# Mutating a minibinder against an MliC family protein

The target is an MliC family protein from Sphingomonas daechungensis.

Target sequence: MKSTGCILLSVVCIASVGCETAPPPPPAARTVHFTCENGPPLTVVFEGDTATVTPDGGQAIVLPQAPSGSGFSYMTPQNSLRGKGNDVTWTVGRMVPIQCTVAG

Starting binder, 82 residues: GLDDYSDEELEAAFDKIVEKAFEKYDADDMSDFLRKSAGFIQKELLKLLAEIGGDDDAEYMKLWNRFHDYMEDRFEEKKAAA

This is the structural model for those sequences.
């Protein structure tokens, strides 16, 4: 007669601790302040492919990036922010363009 | 409207405006040149908008953006030749 051995199943529970996935950091936004000749100061937030222009005392205007030969250009059908280095030209409709430079 | 004109036709019109601006104004850099000439340029671009049958802000803003690229190139060429 063969002896029937009991096989003890040892269950090793390996607790896997899942790594919490932190959300990716938001795209860097860059806030720049401009002083303008014959116009209000501008606060501009550059983020991704947009510039959000807020004239002092006015509403924020979101401008998508547009093609430019040099420097940068952002425009809507009603507004244009175009610049190179520390200088920008702010255009509202058909008004005379306003020249602005980085504050301070 | 603006879409009815080739780049060459628009640049020929732009060149006439730029030549007048260079006759009237002079500056060491583009930013100062625009500061001096912005009123003149605005008037000339409004005339051009009317000539091409444009009647909305979107066409004007495209015209302005295209003109600014053209004038900046011409200004840099003028500086390099001096």
């Amino acid at each position: 007669m063969k002896s029937t051995g009991c096989i003890l199943l040892s269950v090793v529970c390996i607790a896997s601790v899942g790594c919490e996935t932190a959300p990716p950091p938001p795209p860097a936004a860059r806030t720049v302040h401009f002083t303008c000749e014959n116009g209000p100061p501008l606060t501009v937030v550059f983020e991704g492919d947009t510039a959000t222009v807020t004239p002092d005392g006015g509403q924020a205007i979101v401008l998508p990036q547009a093609p430019s030969g040099s420097g940068f250009s952002y425009m809507t059908p009603q507004n244009s922010l175009r610049g190179k280095g520390n200088d920008v030209t702010w255009t509202v409709g058909r008004m005379v363009p306003i020249q602005c430079t980085v504050a301070g | 409207g603006l879409d009815d004109y080739s780049d060459e036709e628009l640049e020929a019109a732009f060149d006439k405006i730029v030549e007048k601006a260079f006759e009237k104004y002079d500056a060491d850099d583009m930013s100062d040149f625009l500061r001096k000439s912005a009123g003149f340029i605005q008037k000339e671009l409004l005339k051009l908008l009317a000539e091409i049958g444009g009647d909305d802000d979107a066409e004007y803003m495209k015209l302005w953006n295209r003109f600014h690229d053209y004038m900046e190139d011409r200004f840099e060429e003028k500086k390099a030749a001096a």

The binder lays helices 2 and 3 across the target's strands and adjoining loops. Helix 2 reaches from target E37 and Q99 to R94, while helix 3 runs from R94 past T91 to R82 and K84. Nothing here rests on measurement: all structures and effects are predicted.

Each design mutates the template, meaning the best binder so far, and is compared with it.

## S31Q and Y60E

Binder S31 rests against target D87, and binder Y60 against target G93 and R94. With S31Q and Y60E, predicted binding is far looser than the template's. No reliable pose emerges. Losing the aromatic ring may hurt, but the two mutations cannot be separated.

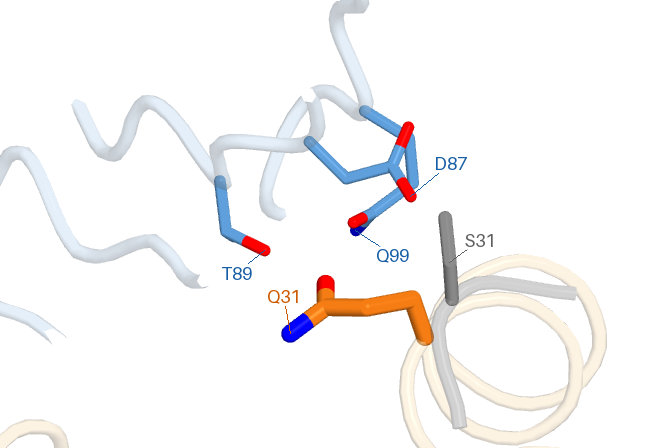
S31Q on the template's pose near target D87, T89 and Q99, with the old side chain gray, the new one orange and target residues blue. Dashes in these pictures mark polar contacts in a single prediction; a bond that most other predictions lack is treated as absent in the text.

## D57S

Binder D57 forms a salt bridge with target R94. With D57S, the binder is expected to bind much less avidly. Its placement becomes uncertain, suggesting that the charge pair, which serine cannot form, helps anchor helix 3.

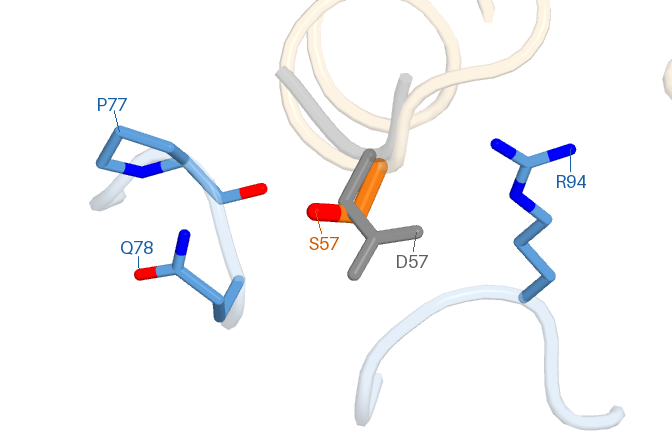
D57S on the template's pose, near target P77, Q78 and R94.

## H68L

Binder H68 lies against target R82 and hydrogen-bonds to it. Once H68L is introduced, the predicted interaction weakens sharply. No convincing pose remains. Leucine offers neither a polar group nor a flat ring, and the arginine probably favors both.

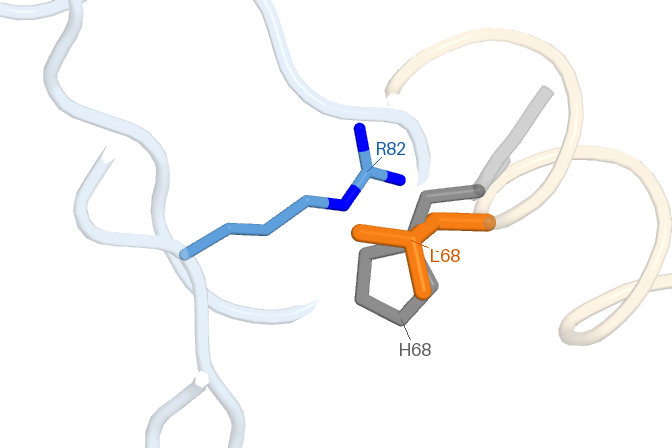
H68L beside target R82.

## D55Q and A58Y

The backbone of binder loop residue D55 hydrogen-bonds to target R94, while binder A58 touches target P77 and shares a backbone hydrogen bond with it. The D55Q, A58Y variant is predicted to associate less readily than the template.

Q55 keeps its bond. Y58 contacts target M75, T76 and P77 but loses the backbone bond, and binder W64 loses its hydrogen bond to target T91. The bulky ring may displace helix 3, though D55Q could share the blame.

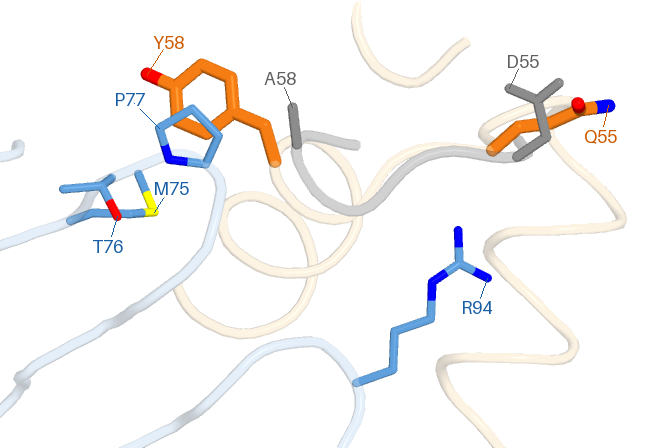
A58Y and D55Q with target M75, T76, P77 and R94.

## R35H and D57W

Binder R35 pairs with target E37 and leans on Q99, and binder D57 pairs with target R94. With R35H and D57W, the binder ranks far below the template in predicted binding. It finds no dependable pose. Both salt bridges are given up, and since mutating D57 alone was already costly, the effect of R35H is unknown.

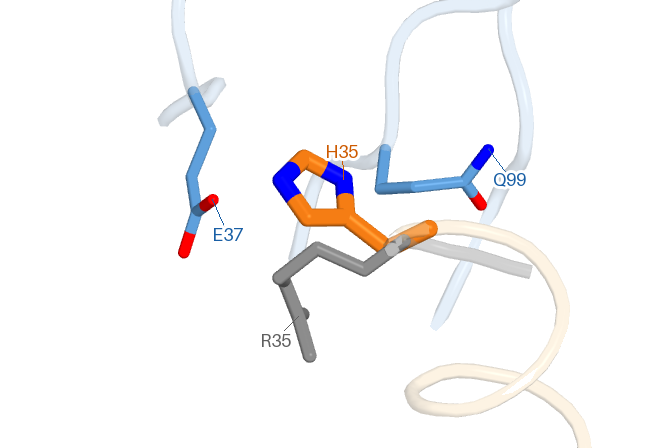
R35H on the template's pose, near target E37 and Q99.

## L49F

Binder L49, in helix 2, only grazes target R94. With L49F, predicted binding is tighter. F49 now sits against R94, probably because the larger ring fills the gap and offers the arginine an aromatic face. Binder E72 loses its salt bridge to target K84, yet this design becomes the template.

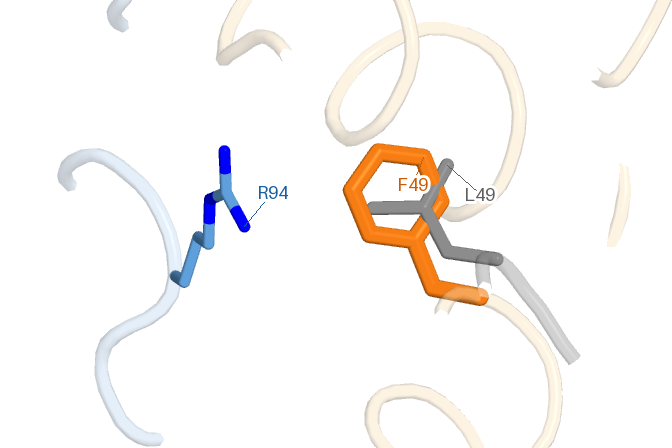
L49F beside target R94.

## E72V

Binder E72, in helix 3, hydrogen-bonds to target S70 and pairs with R82. With E72V, the binder is expected to hold the target far less avidly. The pose is no longer well defined, plausibly because valine can make neither polar contact.

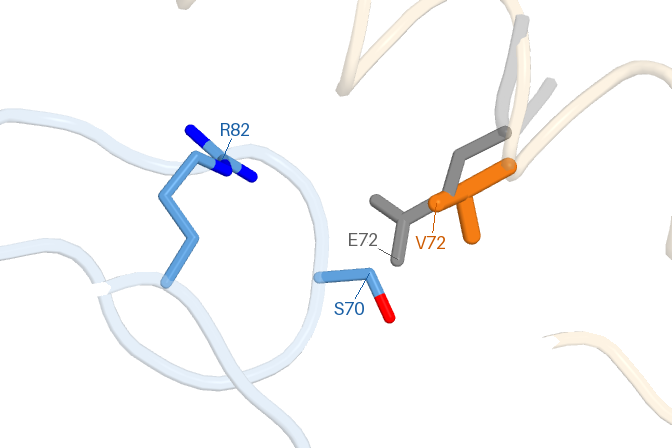
E72V near target S70 and R82.

## D56S and E72V

Binder loop residue D56 hardly reaches target R94, while binder E72 engages target S70 and R82. Once D56S and E72V are introduced, the modelled interaction weakens greatly. S56 stays marginal, V72 makes no lasting contact, and binder S31 loses a hydrogen bond to target D87. Judging from the previous design, E72V could account for the drop.

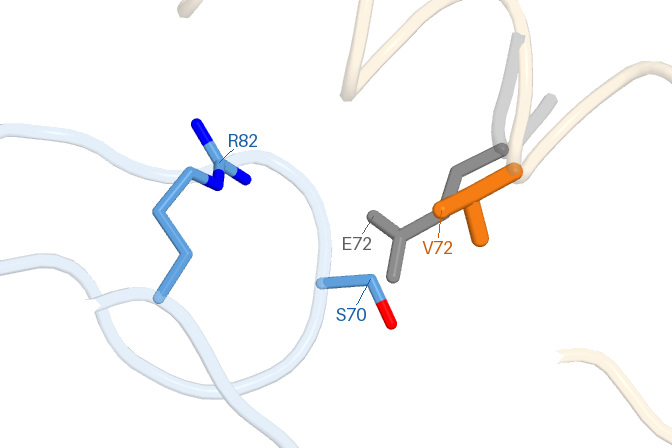
E72V from the double mutant, near target S70 and R82.

## W64K

Binder W64, in the middle of helix 3, covers target T91 and P97 and hydrogen-bonds to T91. The W64K variant is predicted to associate far less readily. No trustworthy pose is found. A thin, charged lysine is probably a poor substitute for the broad indole on this uncharged patch.

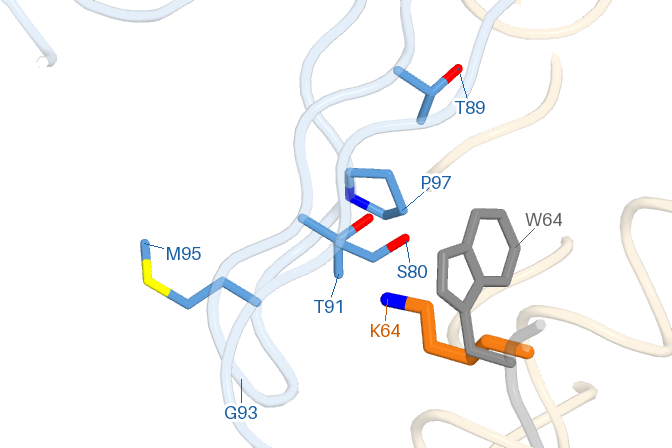
W64K among target S80, T89, T91, G93, M95 and P97.

## Q42M

Binder Q42, in helix 2, hydrogen-bonds to the backbone of target R94 and lies along M95, V96 and P97. With Q42M, predicted binding ranks far below the template's. The binder has no settled position. Although the neighbors are greasy, the target's backbone apparently needs the polar partner that methionine cannot supply.

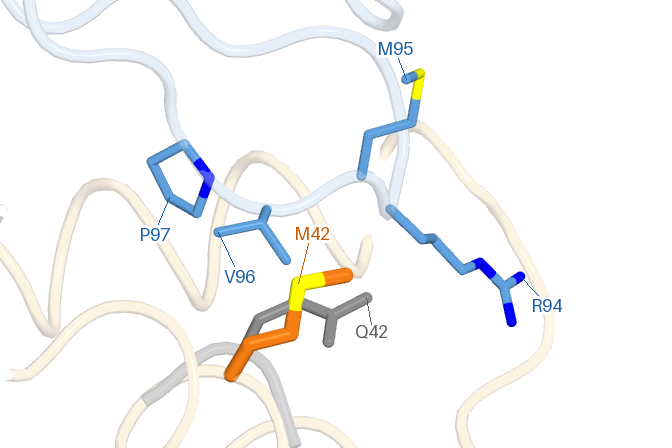
Q42M beside target R94, M95, V96 and P97.

## L34I

Binder L34, in helix 2, touches target Q99. With L34I, predicted binding is about level with the template's. I34 keeps the contact, as suits a similar side chain, and binder S31 trades its hydrogen bond from target D87 to Q99. The template stays.

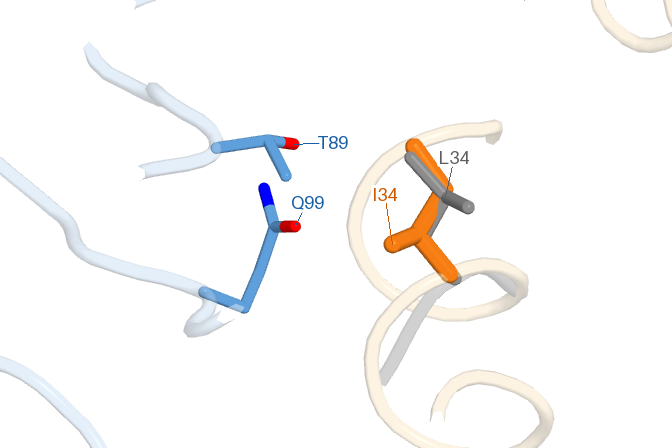
L34I near target T89 and Q99.

## D56S

Binder D56 lies at the fringe of target R94. With D56S alone, the binder is expected to bind much as before. S56 is equally peripheral, which supports blaming E72V in the earlier pair. The mutation is not kept.

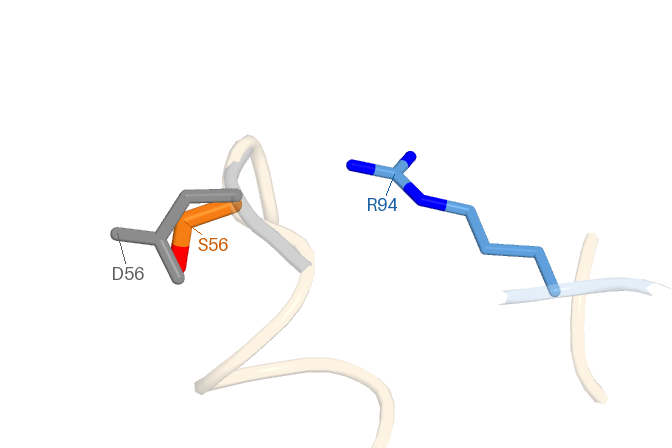
D56S near target R94.

## L34I and H68Y

Binder L34 contacts target Q99, and binder H68 both touches and hydrogen-bonds to target R82. Once L34I and H68Y are introduced, the predicted interaction strengthens greatly, and both pass into the template.

I34 still meets Q99, and Y68 lies against R82 without the histidine's hydrogen bond. Binder W64 gains contact with target T89, and the backbone of binder N65 bonds to R82, while binder E72 loses its salt bridge there. Since L34I alone was neutral, H68Y probably drives the gain, perhaps by giving the arginine a broader aromatic face.

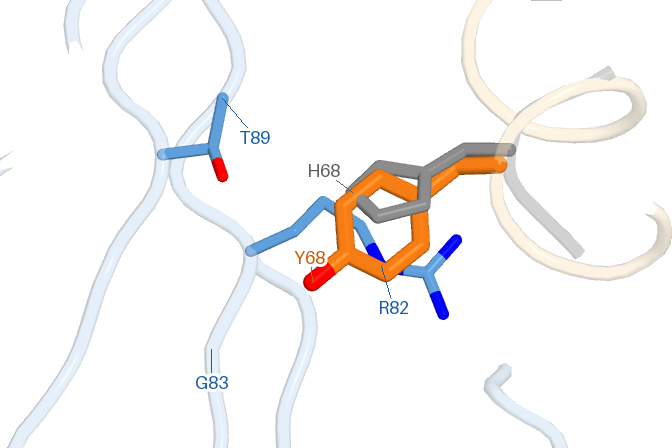
H68Y with target R82, G83 and T89.

## E72N

Binder E72 now has just its hydrogen bond to target S70. The E72N variant is predicted to associate much less readily. N72 keeps that bond, but binder A38 and Q42 lose contact with target P97. The local contacts do not explain so large a drop. Negative charge near target R82 and K84 may matter even without a steady salt bridge, which would also fit E72V.

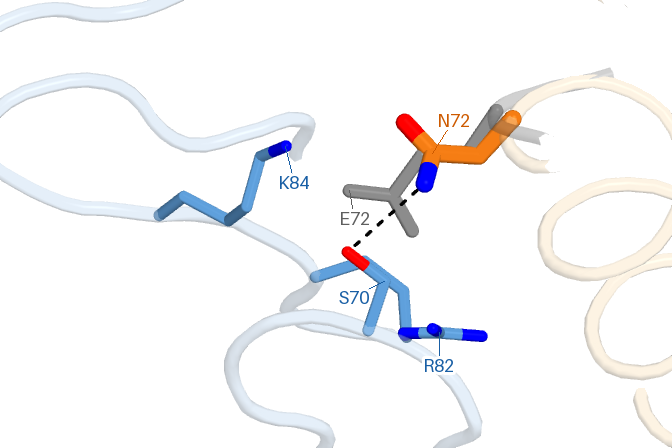
E72N near target S70, R82 and K84.

## Q42Y and Y68L

Binder Q42 bonds to the backbone of target R94, and binder Y68 rests on target R82. With Q42Y and Y68L, the binder ranks far below the template in predicted binding. No credible pose appears. Either could be responsible, since replacing Q42 and placing leucine at 68 have each been costly before.

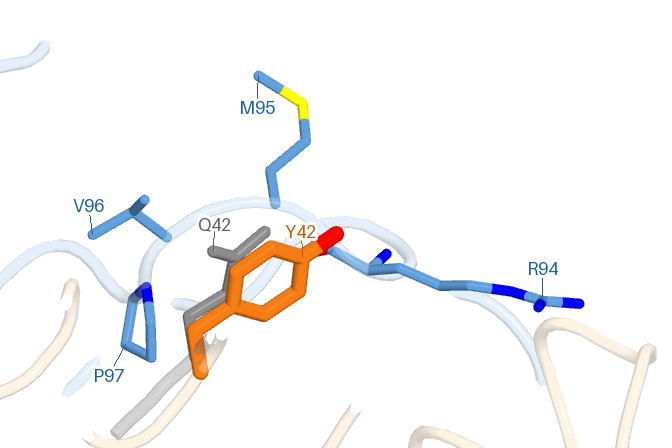
Q42Y on the template's pose, near target R94, M95, V96 and P97.

## D56S on the Y68 template

Binder D56 still only brushes target R94. With D56S, predicted binding is on par with the template's. S56 remains at the margin, and binder A58 regains its backbone bond to target P77 without evident benefit. The template is unchanged.

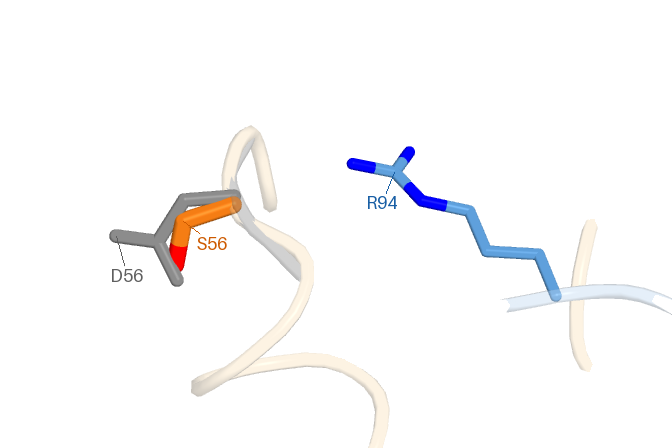
D56S in the Y68 binder, near target R94.

## Y68F

Binder Y68 sits against target R82. With Y68F, the binder is expected to bind less avidly. F68 touches both R82 and T89, while binder W64 loses its contact with T89. The missing hydroxyl may have helped position the ring or suited the polar surroundings, though no hydrogen bond shows this.

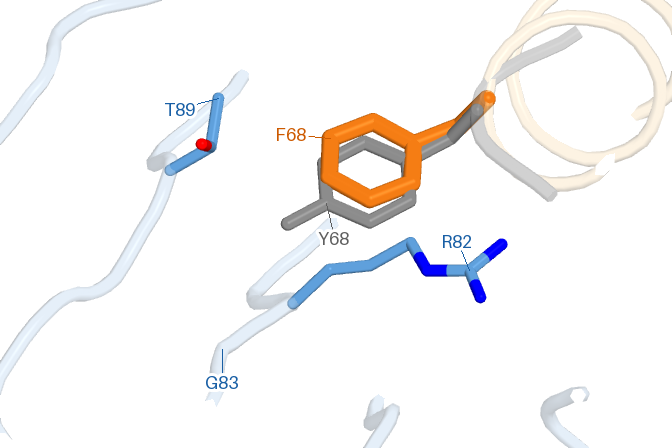
Y68F with target R82, G83 and T89.

## A58M

Binder A58, early in helix 3, touches target P77. Once A58M is introduced, the predicted interaction strengthens, and the mutation is kept.

M58 reaches both T76 and P77. Binder W64 gains a hydrogen bond to target S80, and binder N65 one to the backbone of target P67, although W64 packs less against T91. Flexible methionine probably fills this space more comfortably than the rigid tyrosine tried alongside D55Q.

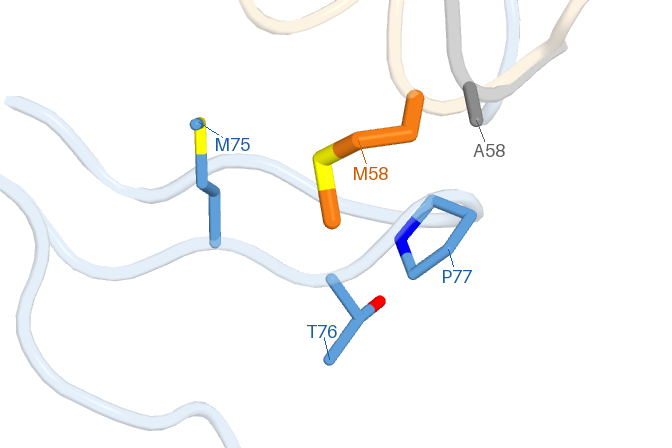
A58M beside target M75, T76 and P77.

## The final design

The best design carries L34I, L49F, A58M and H68Y. Its interface is confidently modelled, and its predicted binding is far better than the starting binder's.

Final sequence: GLDDYSDEELEAAFDKIVEKAFEKYDADDMSDFIRKSAGFIQKELLKLFAEIGGDDDMEYMKLWNRFYDYMEDRFEEKKAAA

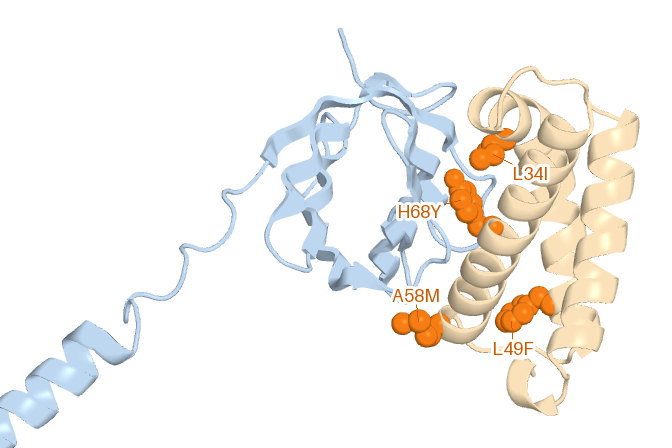
The final complex, with the target pale blue, the binder pale orange and the mutated side chains as orange spheres.

## What this target wants

The predictions favor a binder that surrounds two target arginines with aromatic rings and acids. At target R94, they favor binder D57 for the salt bridge, F49 for packing and Q42 for the backbone hydrogen bond. Around target R82, they favor tyrosine at binder 68 over histidine or phenylalanine, and glutamate at 72, which pairs with target K84 in the final model.

Between these sites, the favored residues are tryptophan at binder 64, over target T89, T91 and P97, and methionine at 58, against target T76 and P77. Binder 34 tolerates leucine or isoleucine, and 56 aspartate or serine. Binder S31, R35 and Y60 contact the target but were never mutated alone, so their individual worth is unsettled.

The predictions argue against removing the negative charge at 57 or 72, giving up the amide at 42, and placing lysine at 64 or leucine at 68.